# Nanobody variants against a SnoaL-like domain-containing protein from *Favolaschia claudopus*

Target, a SnoaL-like domain-containing protein (possibly one domain of it): MTIKATLESKQLQNAHAFLALMSVPDFDGVAELLAPNFMLEFFPESLSPPGGKHALNGKETVKFFKRATDDVFEYIVYLPPLYTFQGPDAVVIHVKSEGMTKSQRKYENEYMYTFQFSGEKIVKLGQFVDSKYYAEFFGAGGVAAAGACDSDA

Starting nanobody, numbered sequentially from its first residue: DVQLVESGGGLVQAGGSLGLSCAASGTIGTFNRMGWYRQAPGKQREMVATSTSSGSTNYADSAKGRFTISRDNAKNTVYLQMNSLKPEDTAVYYCNYLVASIETLAQRYWGQGTQVTVSS

Predicted starting complex, target first:
Amino acid sequence: MTIKATLESKQLQNAHAFLALMSVPDFDGVAELLAPNFMLEFFPESLSPPGGKHALNGKETVKFFKRATDDVFEYIVYLPPLYTFQGPDAVVIHVKSEGMTKSQRKYENEYMYTFQFSGEKIVKLGQFVDSKYYAEFFGAGGVAAAGACDSDA
Amino acid sequence: DVQLVESGGGLVQAGGSLGLSCAASGTIGTFNRMGWYRQAPGKQREMVATSTSSGSTNYADSAKGRFTISRDNAKNTVYLQMNSLKPEDTAVYYCNYLVASIETLAQRYWGQGTQVTVSS
């Protein structure tokens, strides 16, 4: 096994680990997968309010997801991927989620996650959601705005 | 697949205490969450307490200060100690196990439930 083949295997494992750890959740474990200069971007951009924050660094990302679990979701878990694609220093995962809000609304969304790597660490992550479902479920501002203000779900 | 066996339910007077346990067997994952949910007649199932493989715990507001979740990882068993019980704690208590793996991501399993009845 070459050094490159070993790295690509680890990158794929770490992309899957991100989603698995998010489902537990284990936010300390998630943080350990991220490069120091990590950035998360939310998509589609049309869901972001004008002047709203749609990109988060590693600390902001962990805080955002922790608040989502603390304030909005009783649980949210990622189901077995529909498709997984791997290229040089990149993994794309098409996946669905299942969850329940603290207000007892069933949440079932669909995602394209784009992972970019620096070595074994995730350096960039794009979260593309089903925008119609997301907007209908949360309304304007959505859960993606939770890092800025309130959780009204 | 995972099988869950709850035990420890029963009838108790208000103000009393009761301990529940849930043993998981089968395909046990490294990344997991175990916990207790309950469902009273005519109500939706609600979370009571959860404990993750990373050591985090979470409690419903109705359980904080009265209930304690703990786990024995060697036995794959989760416990719920319930103190200062009230008639409104009467419900069927369900064990829940979530396993997250890099191969299949999350899968959730439920126990058959154990009845807890708190008389006034």
């Amino acid at each position: 096994m070459t050094i490159k083949a070993t790295l690509e295997s680890k990158q794929l494992q770490n992309a899957h680990a991100f989603l698995a750890l998010m489902s537990v959740p284990d936010f300390d474990g998630v943080a350990e997968l991220l490069a120091p200069n990590f950035m998360l971007e939310f998509f589609p951009e049309s869901l972001s309010p004008p002047g709203g924050k749609h990109a988060l660094n590693g600390k902001e990302t962990v805080k955002f997801f922790k608040r989502a679990t603390d304030d909005v979701f009783e649980y949210i878990v990622y189901l077995p991927p529909l498709y997984t694609f791997q290229g040089p220093d990149a993994v794309v995962i098409h996946v669905k989620s299942e969850g329940m809000t603290k207000s007892q609304r069933k949440y079932e969304n669909e995602y394209m996650y784009t992972f970019q790597f620096s070595g074994e660490k995730i350096v960039k992550l794009g979260q593309f959601v089903d925008s119609k479902y997301y907007a209908e479920f949360f309304g304007a501002g959505g859960v993606a705005a939770a890092g800025a203000c309130d959780s009204d779900a | 697949d995972v099988q869950l066996v709850e035990s420890g339910g029963g009838l108790v007077q208000a103000g009393g205490s009761l301990g529940l346990s849930c043993a998981a067997s089968g395909t046990i994952g490294t990344f997991n969450r175990m916990g207790w949910y309950r469902q009273a007649p005519g109500k939706q199932r609600e979370m009571v307490a959860t404990s993750t493989s990373s050591g985090s715990t979470n409690y419903a507001d109705s359980a904080k200060g009265r209930f304690t979740i703990s786990r024995d990882n060697a036995k794959n068993t989760v416990y719920l100690q319930m103190n200062s019980l009230k008639p409104e704690d009467t419900a069927v208590y369900y064990c829940n196990y979530l396993v997250a793996s890099i191969e299949t991501l999350a899968q959730r399993y439920w126990g058959q439930g154990t009845q807890v009845t708190v008389s006034s």

Every structure and outcome below is a structure prediction model's opinion of the interface; none of it was measured in a laboratory.

## Ser54 to His with Ile102 to Leu

When it came to Ser54 to His plus Ile102 to Leu, predicted binding to the target got worse. In the starting template, Ser54 in CDR2 sat against target Asp26. Ile102 in CDR3 packed on target His16 and Ala17, and its backbone hydrogen-bonded to His16. With both replacements in place, the model settled on no reliable pose. Histidine is much bulkier than serine, which may have disturbed the Asp26 contact, but the pair cannot be separated. The template stayed as it was.

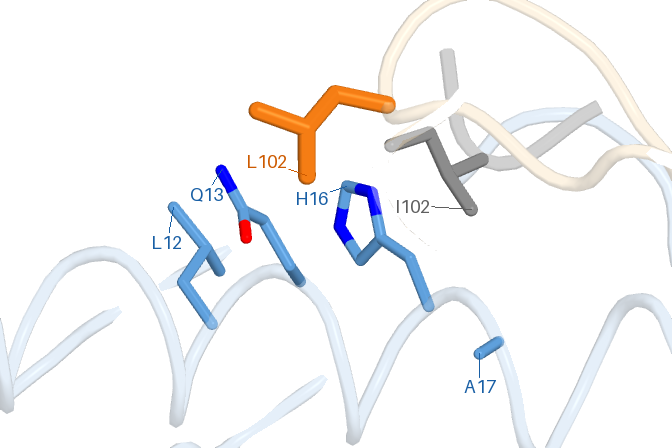
Ile102 to Leu beside target residues Leu12, Gln13, His16 and Ala17, with the old side chain in gray, the new one in orange and the target in blue. Throughout, dashed lines are the polar contacts of just the one model drawn; the text counts only contacts that most of the models share.

## Phe31 to Asn with Thr52 to Gly

Phe31 to Asn together with Thr52 to Gly appeared to impair binding to the target, by prediction. Phe31 in CDR1 had packed on target Leu21 and Val24, and Thr52 in CDR2 had also rested on Val24. Neither contact could be placed with confidence afterwards. Asparagine is polar and glycine has no side chain, so the likely cost was lost hydrophobic contact. Both original residues were kept.

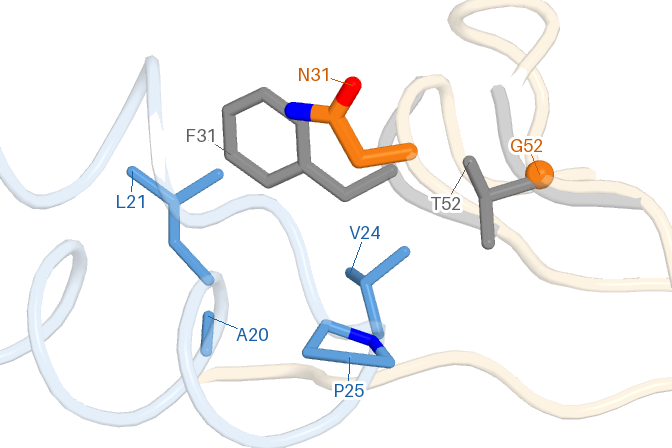
Phe31 to Asn and Thr52 to Gly, laid onto the earlier design's pose, near target Ala20, Leu21, Val24 and Pro25.

## Thr52 to His

The bottom line on Thr52 to His alone was poorer predicted binding. The template's threonine packed on target Val24; the histidine variant had no dependable placement. A larger, more polar ring probably suited this spot beside a valine less well than compact threonine, whose methyl group can meet a hydrophobic neighbor. Thr52 remained in the template.

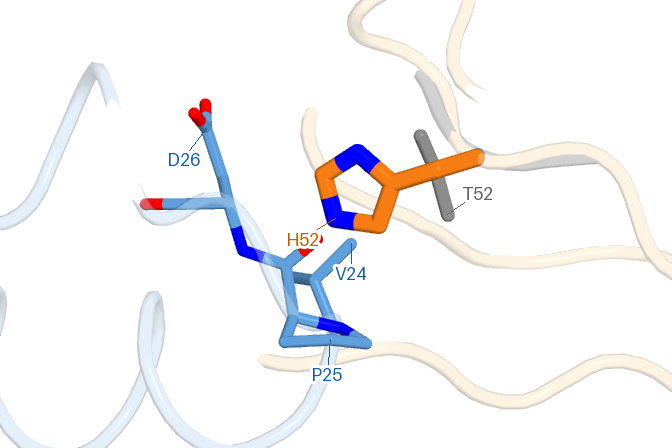
Thr52 to His, laid onto the earlier design's pose, near target Val24, Pro25 and Asp26.

## Arg33 to Trp with Ala106 to Leu

Set against the template, the variant carrying Arg33 to Trp and Ala106 to Leu was predicted to be weaker. The Arg33 side chain, in CDR1, had hydrogen-bonded to the backbone of target Ser23 and Val24. Ala106, in CDR3, had packed on target Val77 and shared a backbone-to-backbone hydrogen bond with Tyr78. The variant's pose was too uncertain to show what replaced these contacts. Tryptophan offers less hydrogen-bonding capacity than arginine, a possible cause, though the larger Leu106 may have contributed. Neither replacement was carried forward.

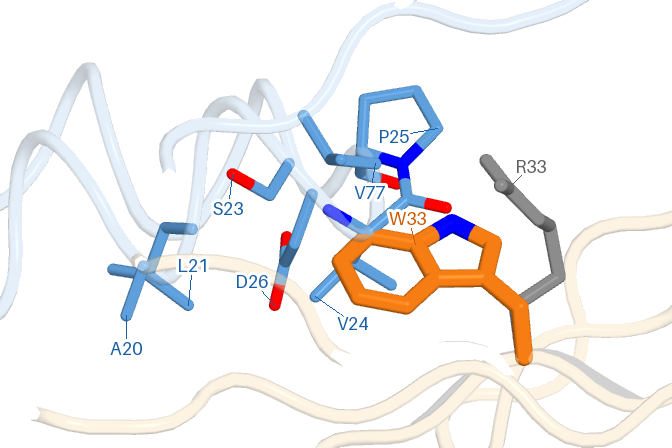
Arg33 to Trp, laid onto the earlier design's pose, near target Ala20, Leu21, Ser23, Val24, Pro25, Asp26 and Val77.

## Ser53 to Ala with Ser54 to Asp

The model output for Ser53 to Ala plus Ser54 to Asp was impaired binding to the target. These CDR2 neighbors had different roles: Ser53 only grazed target Val24, while Ser54 packed on target Asp26. No trustworthy pose emerged for the variant. Aspartate would have brought a negative charge toward an aspartate on the target, so repulsion is a reasonable inference, although the loss of the Ser53 hydroxyl cannot be excluded. Both serines stayed.

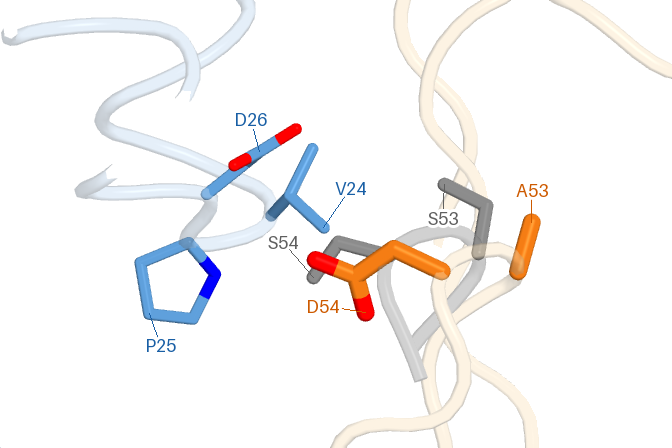
Ser53 to Ala and Ser54 to Asp, laid onto the earlier design's pose, near target Val24, Pro25 and Asp26.

## Asn58 to Thr

Once Asn58 to Thr was introduced, the binder became a weaker one, according to the prediction. Asn58, at the far end of CDR2, made only marginal contact with target Lys102, and the threonine variant had no well-defined pose. So slight a contact does not really explain the loss. Asn58 was retained.

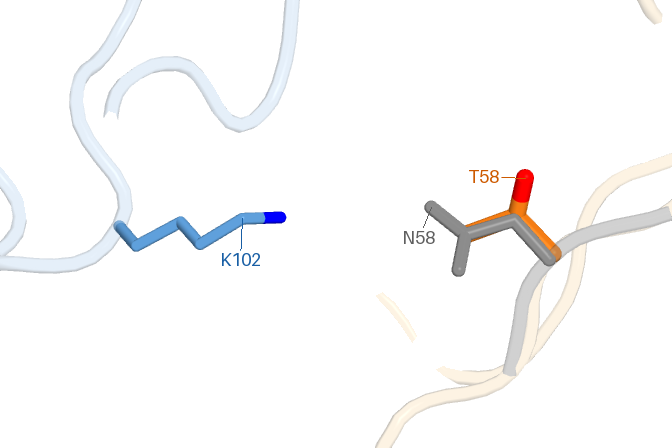
Asn58 to Thr, laid onto the earlier design's pose, near target Lys102.

## Ala100 to Tyr

When it came to Ala100 to Tyr, predicted binding to the target got worse. Ala100 in CDR3 packed on target Ala20, a meeting of two small side chains. Tyrosine left the model without a convincing pose. The likeliest reason is size: a large aromatic ring needs space that the alanine contact did not. The template kept Ala100.

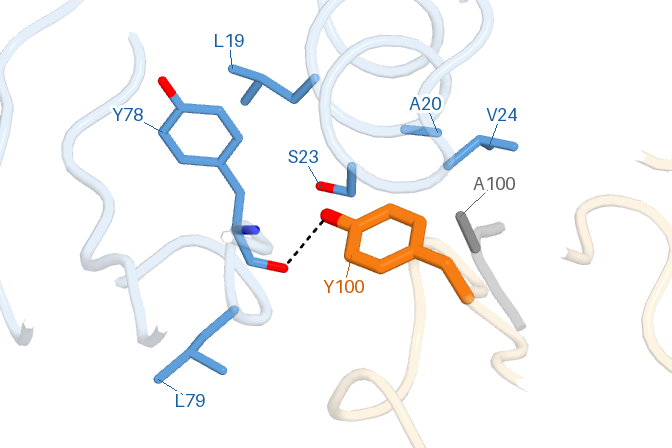
Ala100 to Tyr near target Leu19, Ala20, Ser23, Val24, Tyr78 and Leu79.

## Thr30 to Pro with Leu98 to Arg

Thr30 to Pro combined with Leu98 to Arg appeared to improve binding to the target, and by a large predicted margin. Position 30, in CDR1, had no steady target contact before or after. In CDR3, Leu98 had packed on target Val77, whereas Arg98 lightly touched Val24 and Pro25.

The whole pose moved. Phe31 kept Leu21 and gained target Ala17 and Ala20, and Thr52 gained a hydrogen bond to Asp26. In exchange, Arg33 lost its hydrogen bonds to the backbone of Ser23 and Val24, and the backbone of framework residue Met47 lost its bond to Glu74. The fuller hydrophobic contact of Phe31 may account for much of the gain, but this variant alone cannot divide credit between the replacements. Both entered the new template.

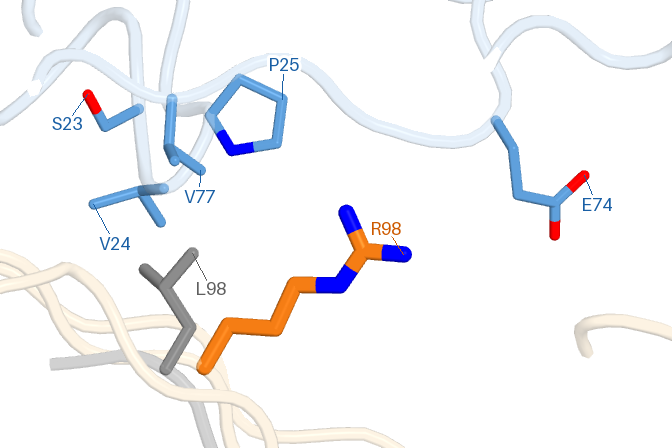
Leu98 to Arg near target Ser23, Val24, Pro25, Glu74 and Val77.

## Phe31 to Ala with Glu103 to Ala

The bottom line on Phe31 to Ala plus Glu103 to Ala was much poorer predicted binding. Phe31 now packed on target Ala17, Ala20 and Leu21, while Glu103 in CDR3 merely brushed Pro80. The variant had no confidently predicted pose. Alanine cannot cover the hydrophobic area that phenylalanine does, which probably mattered more than the slight Glu103 contact, though the two were not tested apart. The template was unchanged.

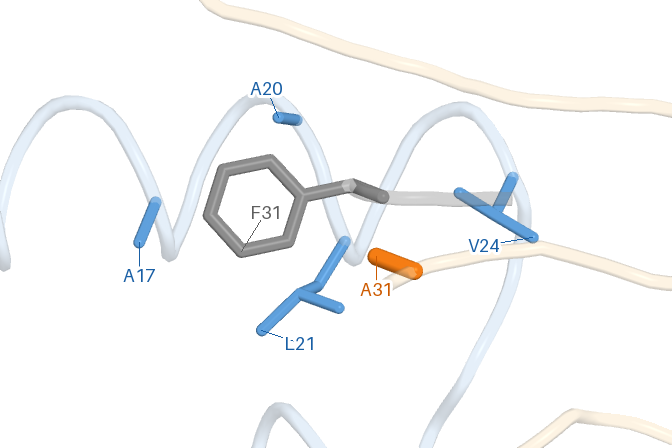
Phe31 to Ala near target Ala17, Ala20, Leu21 and Val24.

## Arg98 to Leu with Thr104 to Met

Set against the template, the variant with Arg98 to Leu and Thr104 to Met was predicted to be far weaker. Leu98 packed on target Val77 again, and Met104, like Thr104 before it, only skimmed Pro80.

The pose shifted too. Phe31 lost Ala17 and Ala20, and Thr52 exchanged its Asp26 hydrogen bond for packing on Val24. Arg33 regained a hydrogen bond to the backbone of Val24, and Met47 packed on Glu74, yet neither offset the loss. The result suggests that Arg98 favors the better pose, but Met104 was present as well. Arg98 and Thr104 stayed.

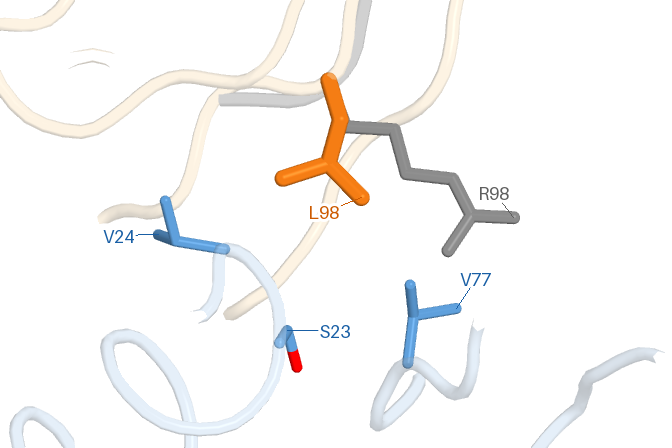
Arg98 to Leu, with the old binder laid onto the new pose, near target Ser23, Val24 and Val77.

## Gln107 to Gly

The model output for Gln107 to Gly was improved binding to the target. Neither residue, near the end of CDR3, had a steady target contact, so the contacts do not explain the gain. Glycine is more flexible than glutamine and may have let the loop settle more easily, but that is only a possibility. Gly107 joined the template.

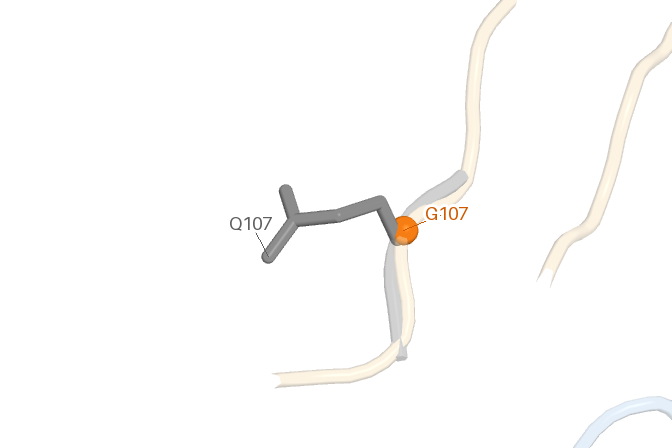
Gln107 to Gly, with no target residue close enough to be drawn.

## Arg98 to Trp with Ala100 to Met

Once Arg98 to Trp and Ala100 to Met were introduced, the binder became a much weaker one, by prediction. Arg98 had been packing on target Val24, and Ala100 on Ala20 and Ser23. Both arrangements gave way to an unresolved pose. Two larger hydrophobic side chains may have been too much for this part of the interface, though their effects cannot be told apart. Arg98 and Ala100 were kept.

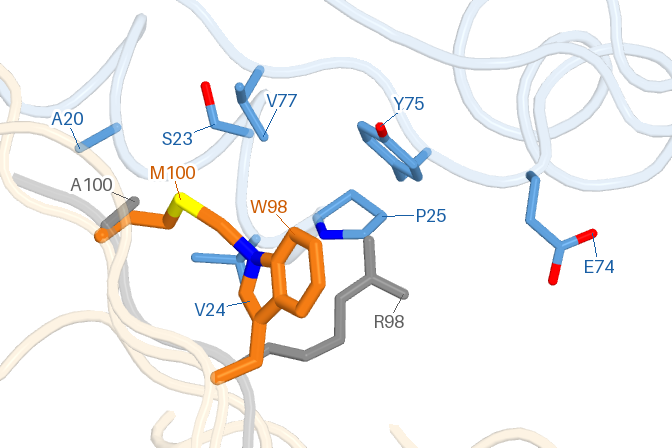
Arg98 to Trp and Ala100 to Met near target Ala20, Ser23, Val24, Pro25, Glu74, Tyr75 and Val77.

## Ser54 to Tyr

When it came to Ser54 to Tyr, predicted binding to the target got much worse. In this template Ser54 held target Asp26 with two hydrogen bonds, one from its backbone and one from its side chain. The tyrosine variant had no pose to rely on. Tyrosine also has a hydroxyl, so its bulk is the more plausible problem. Ser54 was retained.

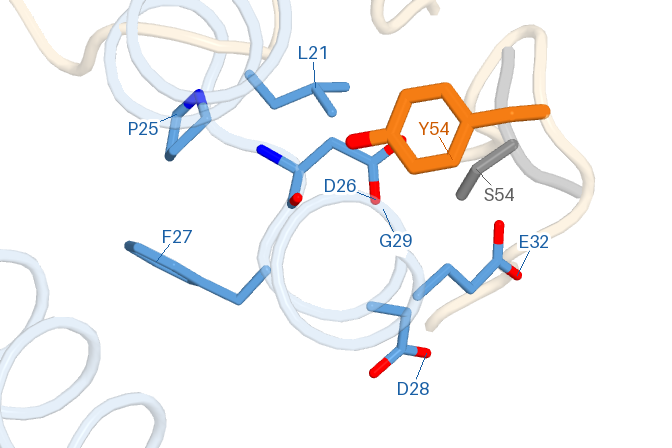
Ser54 to Tyr, laid onto the earlier design's pose, near target Leu21, Pro25, Asp26, Phe27, Asp28, Gly29 and Glu32.

## Arg108 to Tyr

Arg108 to Tyr appeared to impair binding to the target severely, by prediction. Arg108, at the end of CDR3, packed on target Tyr75; Tyr108 made no steady contact with the target at all. The long, charged arginine evidently reached a partner that tyrosine did not, and the lost contact is the likely reason. The template kept Arg108.

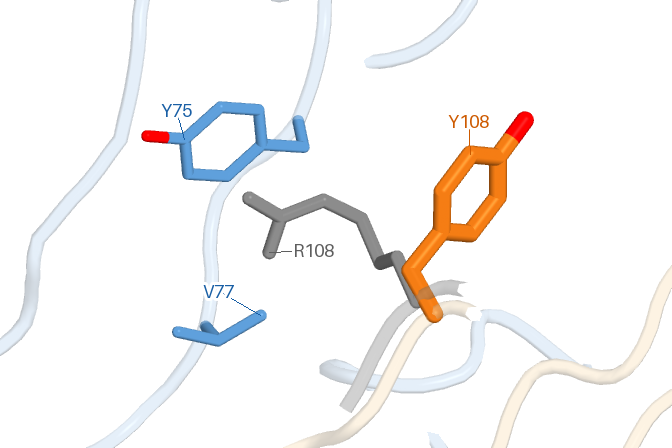
Arg108 to Tyr near target Tyr75 and Val77.

## Met34 to Val with Thr104 to Ile

The bottom line on Met34 to Val plus Thr104 to Ile was improved predicted binding. Position 34, in CDR1, had no steady target contact with either residue. Thr104 had only grazed Pro80, but Ile104 packed on target His16, Leu19, Tyr78 and Pro81.

Elsewhere, the Arg33 side chain gained a hydrogen bond to the backbone of Pro25 and Ser53 gained one to Asp26, while Ala100 lost its contact with Ser23. Added hydrophobic contact at Ile104 is the likeliest source of the gain, with Val34's share unknown. Both replacements were carried forward.

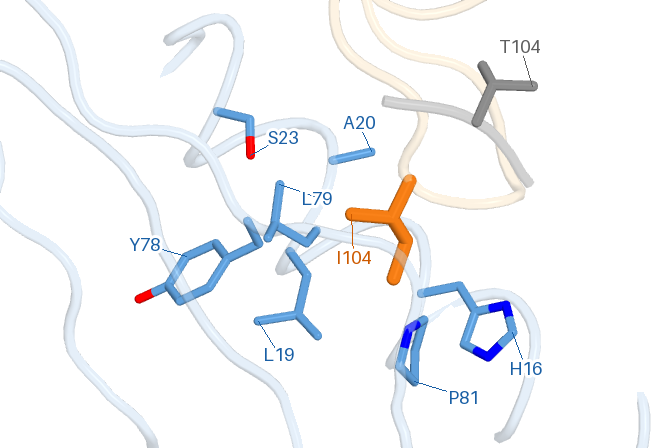
Thr104 to Ile, with the old binder laid onto the new pose, near target His16, Leu19, Ala20, Ser23, Tyr78, Leu79 and Pro81.

## Asn32 to Phe with Ser54 to Val

Set against the template, the variant with Asn32 to Phe and Ser54 to Val was predicted to be far weaker. Position 32, in CDR1, touched target Val24 only lightly before and after. Ser54 lost both hydrogen bonds to Asp26, and Val54 packed instead on Asp28, Gly29 and Glu32. A hydrophobic side chain among acidic residues is a poor match and probably explains much of the drop, although Phe32 came with it. Neither replacement was kept.

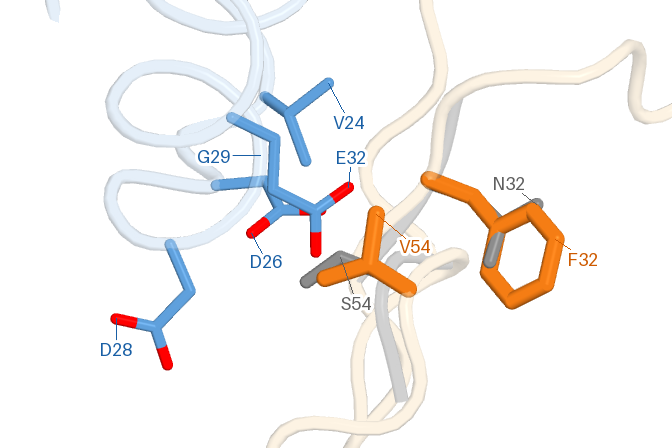
Asn32 to Phe and Ser54 to Val near target Val24, Asp26, Asp28, Gly29 and Glu32.

## The final design

The overall best was the template carrying Thr30 to Pro, Met34 to Val, Leu98 to Arg, Thr104 to Ile and Gln107 to Gly. It was predicted to bind far better than the starting nanobody, with a confidently modelled interface.

Final nanobody: DVQLVESGGGLVQAGGSLGLSCAASGTIGPFNRVGWYRQAPGKQREMVATSTSSGSTNYADSAKGRFTISRDNAKNTVYLQMNSLKPEDTAVYYCNYRVASIEILAGRYWGQGTQVTVSS

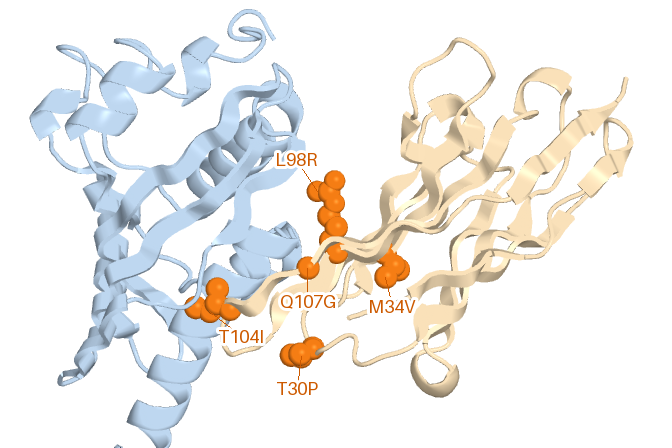
The whole final complex, with the target in pale blue, the binder in pale orange and the side chains that differ from the start as orange spheres.

## What this target wants from a binder

The predictions favor a large aromatic side chain at position 31, where Phe31 covers target Ala17, Ala20 and Leu21. Asparagine and alanine both fared worse there, though each came with a second replacement.

Around target Asp26, they favor small residues with hydroxyl groups: Thr52, Ser53 and Ser54 all hydrogen-bond to it in the final design. Histidine at 52 and tyrosine at 54 each failed alone. Histidine, aspartate and valine at 54 failed in pairs, so bulk, negative charge and purely hydrophobic side chains all look unpromising there.

In CDR3, the predictions favor arginine at 98 over leucine or tryptophan, although no variant isolated it. Ala100 should stay small: tyrosine failed alone, and methionine failed alongside Trp98. Ile102 and Ile104 supply hydrophobic contact around His16, with Ile104 also reaching Leu19, Tyr78 and Pro81. Arg108 should stay to pack on Tyr75, since tyrosine lost that contact.

Some advice rests on less. Arg33 and Ala106 are best left alone, but they were only replaced together. Asn58 and Gly107 are favored for reasons the contacts do not show, and the contributions of Pro30 and Val34 remain unseparated from those of their partners.